The target was a metal-dependent transcriptional regulator from Bacillota.

Target sequence: MHQIRDSKENYLEGIYVLQEETGHVRSVDLARHLNLSRASVSNAVKKMEEEGYVIMEKDGELRLTEQGAAIGQMIDERHKTLKDLLMYVGVDEDLAEYDACRMEHAISKETFQILKDYLDKHVPEVLENVE

Starting binder sequence: HPSRRERRLPREIARNFVRALRSLARAEDLEDELEEAGDPRGRRRGRRRSPRELRREIRELREAADASLRRAERLLRELERAEAESQ

Predicted starting complex, target first:
Amino acid sequence: MHQIRDSKENYLEGIYVLQEETGHVRSVDLARHLNLSRASVSNAVKKMEEEGYVIMEKDGELRLTEQGAAIGQMIDERHKTLKDLLMYVGVDEDLAEYDACRMEHAISKETFQILKDYLDKHVPEVLENVE
Amino acid sequence: HPSRRERRLPREIARNFVRALRSLARAEDLEDELEEAGDPRGRRRGRRRSPRELRREIRELREAADASLRRAERLLRELERAEAESQ
């Protein structure tokens, strides 16, 4: 069982990714994407709306605020960077995806920045999602 | 022309980052297990590790992660010095 310690980050990342992929995100789409119940997603969205990360429109569409988008984008970047790093050292794609999901919440912001700076400078080809 | 060591350093640095991250992810798994062990409702789990064992393993994993990160940083400084000398 994976942790739900940063479940807010998982929700914000999910909305960010779906917005990039389709341009339209509703709670049912998010629930399917995260493999969670509609009730759990509804409760999380309501809380994130109260906290200023998400806006639910009248037609049920979800939109990230600036704060929410910043977090969603940051976590998405961590995920992609960690997956690419794992593949660079020889981990197959499926395992890299699995491990990246576990690692993205375990790494501190400071450590991630050190890793990112290293990849940017010395192994730019690893950052395929940026190039 | 970069030396054989300069060509190997980038991947070795990356391996140390991955090693650290695996240790940290595993430590987080054990933190969750420790939280469950302290839950009064989960009290009679005869096959679960004791909180003392869990805290020890978490500490060891965090120490291992720190060691791997320090190695990555040392190797990175070595790589940067070698590149500066080759430029």

All structures and binding outcomes described here were computed, not measured.

The first mutant changed Leu21 to Arg in the binder's first helix, where the leucine lay against target Met103 and Ile107. With Arg21 introduced, predicted affinity fell sharply. The binder could not be placed reliably, probably because this hydrophobic site accommodated a charge poorly. The starting sequence remained the working design.

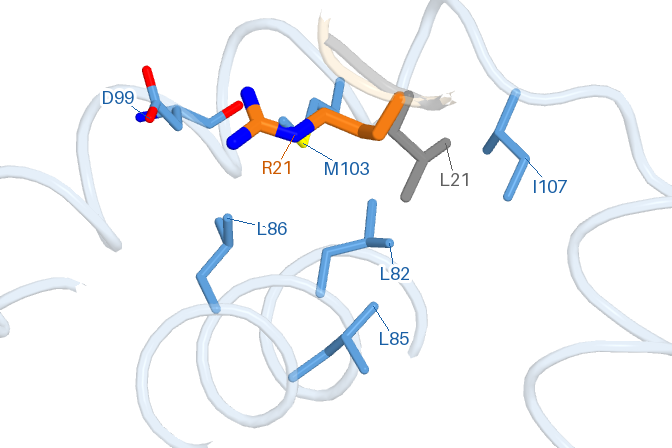
Leu21 to Arg, overlaid on the earlier pose near target Met103 and Ile107, with the old side chain gray, the new one orange and target residues blue. Throughout, dashed lines are the polar contacts of just the one model drawn; a bond that most other predictions lack is treated as absent in the text.

Binder Phe17, which contacted target Ile114, Leu115 and Tyr118, was changed to Leu. The modelled association was strongly disfavored relative to the working design. No dependable binding mode emerged. The branched leucine may have fitted this surface badly, although the contacts did not establish a cause.

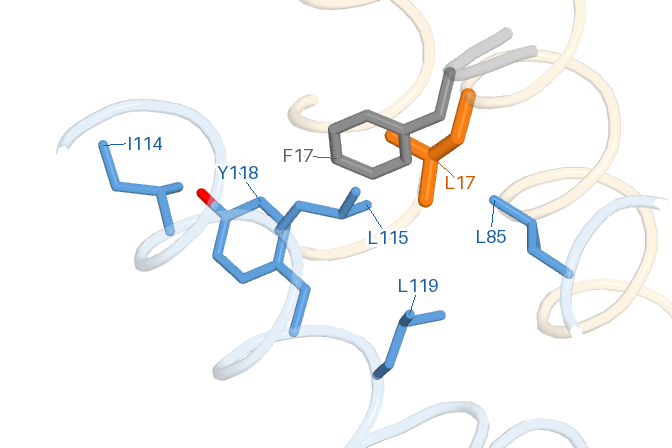
Phe17 to Leu, with target Ile114, Leu115 and Tyr118.

Binder Ile13 rested against target Tyr118 and was changed to Ala. This mutant was predicted to bind much more weakly. Its placement was uncertain, suggesting that a methyl group was too small to cover the tyrosine ring.

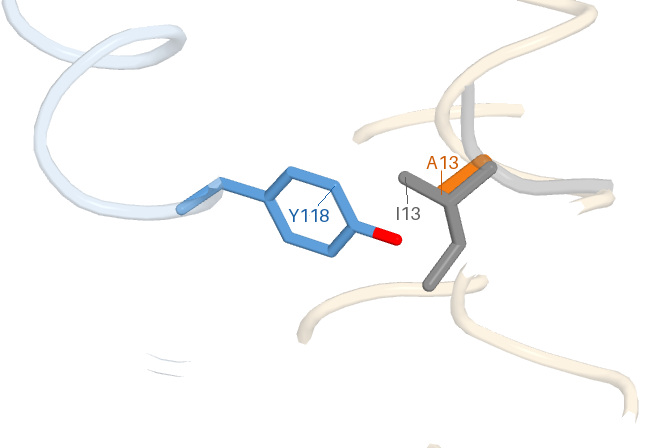
Ile13 to Ala, with target Tyr118.

The mutation Asp29 to His replaced a binder residue that formed a salt bridge with target Arg102. In the predictions, the mutant performed on par with the working design and was not kept. His29 made no stable target contact, while binder Glu80 gained packing against target His122. The aspartate's salt bridge apparently contributed little, or its loss was offset.

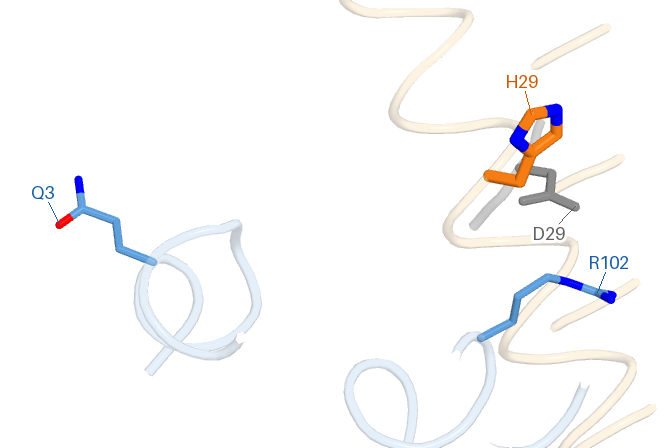
Asp29 to His, with target Gln3 and Arg102.

In the binder's second helix, Leu79, which touched target His122, was changed to Phe. Computed affinity dropped steeply. The complex was not modelled with confidence, possibly because the larger, rigid ring did not fit beside the histidine.

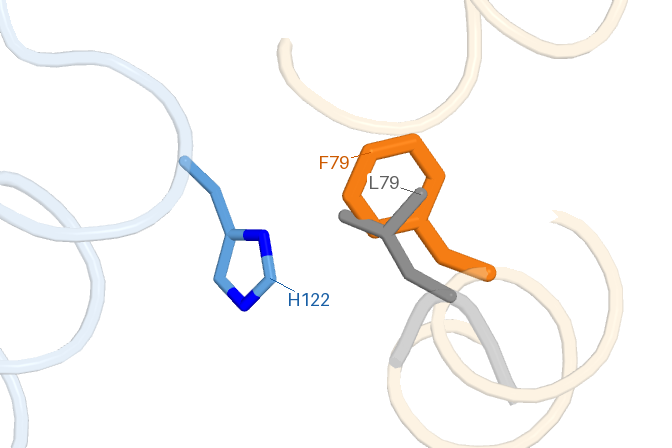
Leu79 to Phe, with target His122.

Binder Ile13, the neighbor of target Tyr118, was next changed to Asp. With Asp13 introduced, predicted affinity fell far below that of the working design. Again no reliable arrangement was found. Together with the alanine mutant, this suggested a need for nonpolar bulk against the tyrosine.

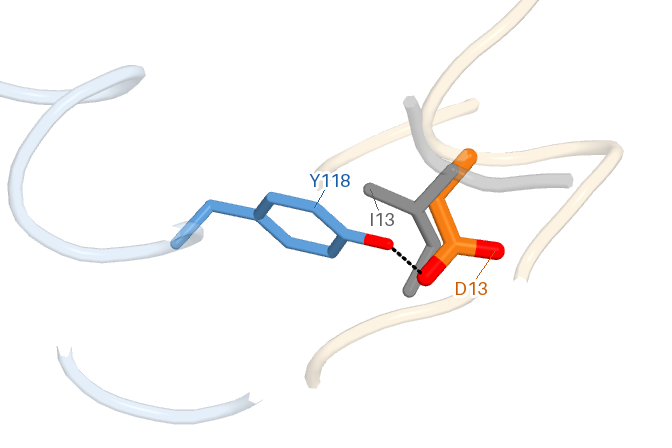
Ile13 to Asp, with target Tyr118.

Binder Asp29, paired with target Arg102, was changed to Glu. The modelled association was favored, and this mutant became the working design. The salt bridge persisted, and packing appeared between binder Ala25 and target Met103 and between binder Glu80 and target His122. Since histidine had removed the bridge without evident cost, the extra methylene perhaps turned a marginal charge pair into a better-placed one.

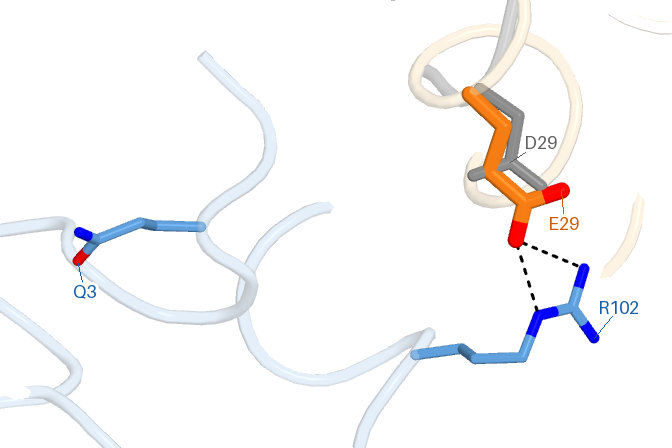
Asp29 to Glu, with target Gln3 and Arg102.

Binder Pro10, whose backbone hydrogen-bonded to target Tyr118, was changed to Asn. The mutant was expected to bind about as well as the working design and was not retained. Asn10 kept the backbone bond, added a side-chain bond to Tyr118 and touched target Val123, but binder Glu80 lost its hydrogen bond to target His122. These changes may have cancelled.

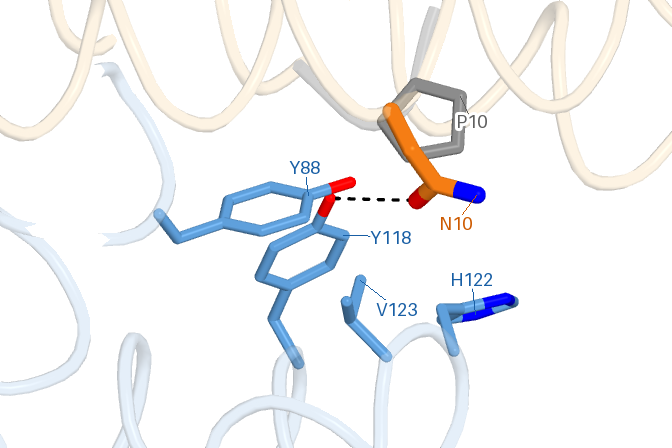
Pro10 to Asn, with target Tyr88, Tyr118, His122 and Val123.

The mutation Leu21 to Ser altered the binder residue lying against target Met103 and Ile107. This mutant performed far worse than the working design in the predictions. Its position on the target was unresolved. Like arginine, the small polar serine presumably could not supply the hydrophobic surface needed here.

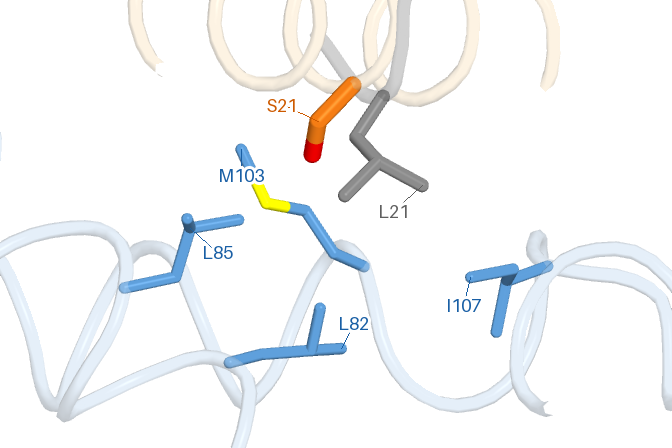
Leu21 to Ser, overlaid on the earlier pose near target Leu82, Leu85, Met103 and Ile107.

Binder Arg22, which formed a salt bridge with target Asp99 and touched Met103, was changed to Tyr. Computed affinity rose, and the mutation joined Glu29 in the working design. Tyr22 lay against target Leu86, Asp99 and Met103 and hydrogen-bonded to Asp99, while binder Leu21 gained contact with target Leu82. The tyrosine likely suited this mixed surface because its ring covered nonpolar residues while its hydroxyl could still engage the carboxylate.

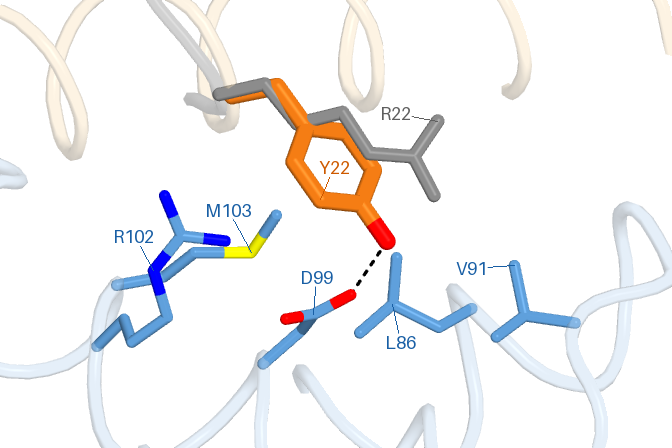
Arg22 to Tyr, with target Leu86, Asp99 and Met103.

Binder Glu35, which had no persistent target contact, was changed to Thr. With Thr35 introduced, predicted affinity held steady, and the working design was unchanged. The threonine also made no lasting contact, consistent with a position that contributed little in this design.

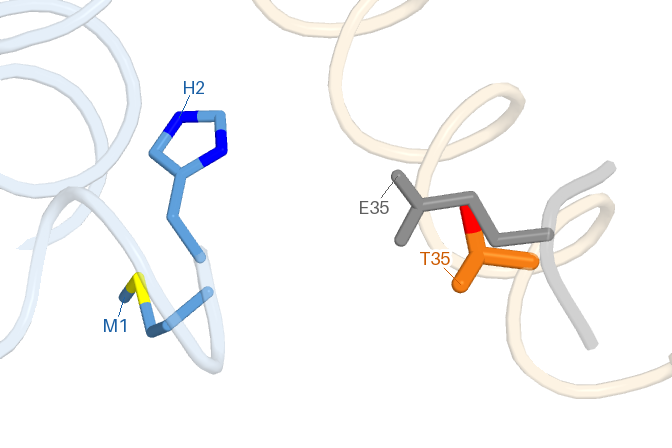
Glu35 to Thr, with target Met1 and His2.

Binder Leu21, now in contact with target Leu82, Met103 and Ile107, was changed to Phe. The modelled association was on par with that of the working design, so leucine was kept. Phe21 preserved those contacts and also reached target Leu85, Thr111 and Leu115. Taken with the arginine and serine mutants, this implied that the site needed a sizeable hydrophobic residue but did not reward further bulk.

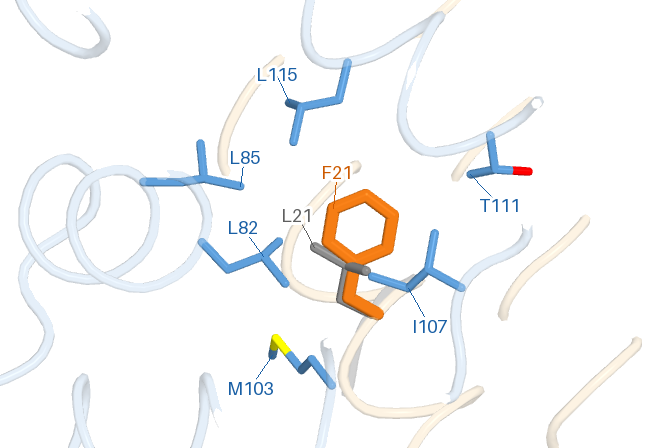
Leu21 to Phe, with target Leu82, Leu85, Met103, Ile107, Thr111 and Leu115.

Binder Ala25, nestled against target Arg102 and Met103, was changed to Glu. The mutant was predicted to bind more weakly and was set aside. Glu25 kept both contacts and added a salt bridge to Arg102. Crowding, or the cost of partly burying a carboxylate, may have outweighed that bridge, particularly as binder Glu29 already paired with the same arginine.

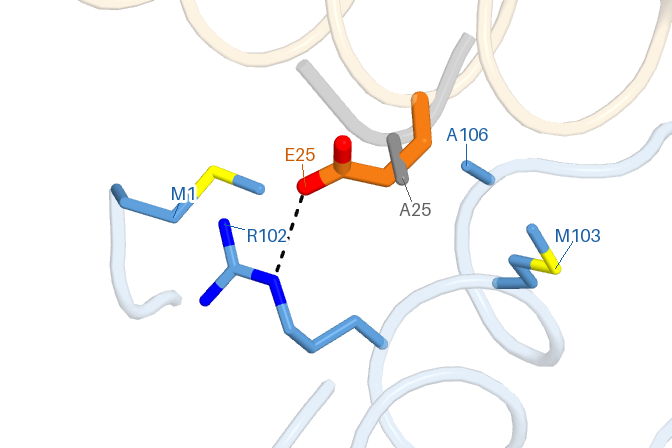
Ala25 to Glu, with target Arg102, Met103 and Ala106.

Binder Phe17, which lay against target Ile114, Leu115 and Tyr118, was changed to Gln. In the predictions, this mutant performed about as well as the working design and was not carried forward. Gln17 touched only Leu115, which binder Leu21 now also reached. An aromatic ring was thus apparently dispensable here. The contacts did not explain why glutamine was tolerated when leucine was not, though the leucine mutant had lacked Tyr22 and Glu29.

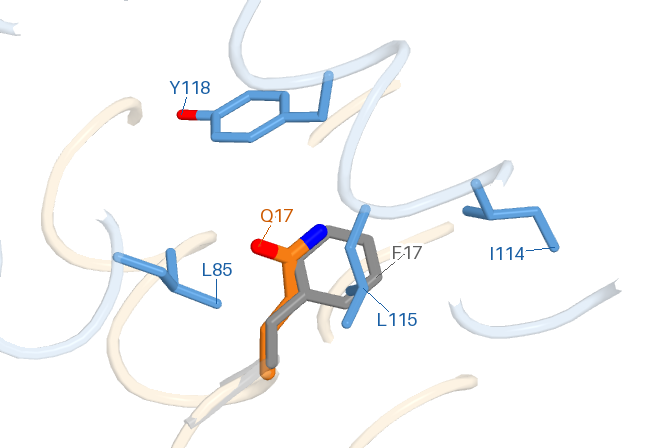
Phe17 to Gln, with target Leu85, Ile114, Leu115 and Tyr118.

Binder Glu28, which touched target Ala106 and sat close to the negatively charged target Asp6, was changed to His. Computed affinity increased, and this mutant became the working design. His28 retained the Ala106 contact, lay against target His2 and hydrogen-bonded to Asp6. The gain probably came from exchanging charge repulsion for a hydrogen bond, helped by the added packing.

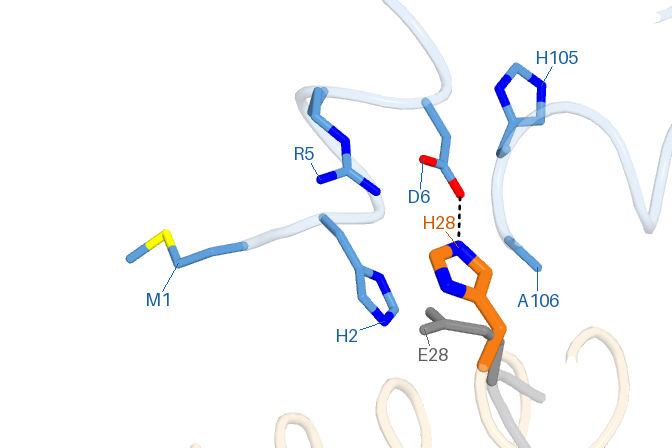
Glu28 to His, with target His2, Asp6 and Ala106.

Binder Glu83, hydrogen-bonded to target His122, was changed to Asp. With Asp83 introduced, predicted affinity was essentially unchanged, and the mutation was not adopted. The shorter side chain only grazed His122, while binder Glu31 gained a hydrogen bond to target His2. The original bond was presumably minor, or its loss was compensated.

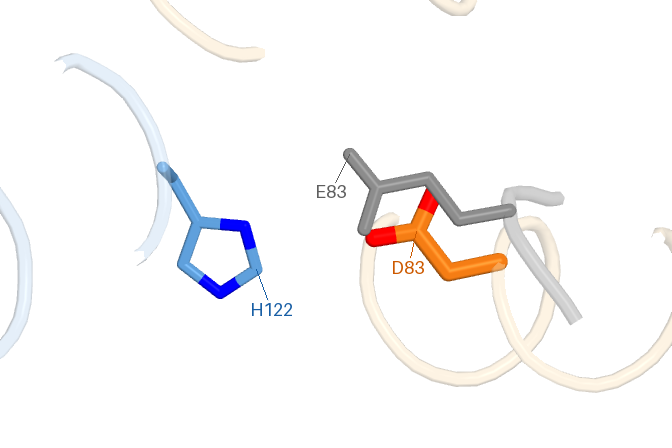
Glu83 to Asp, with target His122.

The best design overall carried Arg22 to Tyr, Glu28 to His and Asp29 to Glu. Its interface was modelled with confidence, and it was predicted to bind far better than the starting design.

Final binder sequence: HPSRRERRLPREIARNFVRALYSLARAHELEDELEEAGDPRGRRRGRRRSPRELRREIRELREAADASLRRAERLLRELERAEAESQ

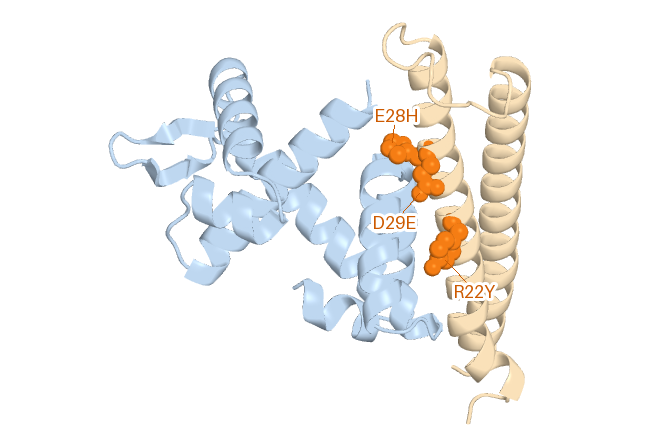
The final complex, with the target pale blue, the binder pale orange and the side chains that differ from the start as orange spheres.

Overall, the predictions favored a binder whose first helix covered the target's hydrophobic surface. They called for a sizeable nonpolar residue, Leu or Phe, at binder position 21 against target Leu82, Met103 and Ile107, and for Ile at position 13 against target Tyr118. Position 17 accepted Phe or, in a later design, Gln. On the second helix, Leu was preferred to Phe at position 79, beside target His122.

Around this core, the predictions favored Tyr at binder position 22 to span target Leu86, Asp99 and Met103, and a small Ala at 25. They also favored a hydrogen-bonding His at 28 facing target Asp6, and the reach of Glu at 29 toward target Arg102. Binder positions 10, 35 and 83 tolerated the substitutions tested.

The predictions argued against Arg or Ser at binder position 21, Ala or Asp at 13, Leu at 17, Phe at 79, Glu at 25 and an acidic side chain at 28. Added contacts or salt bridges did not by themselves ensure better predicted binding.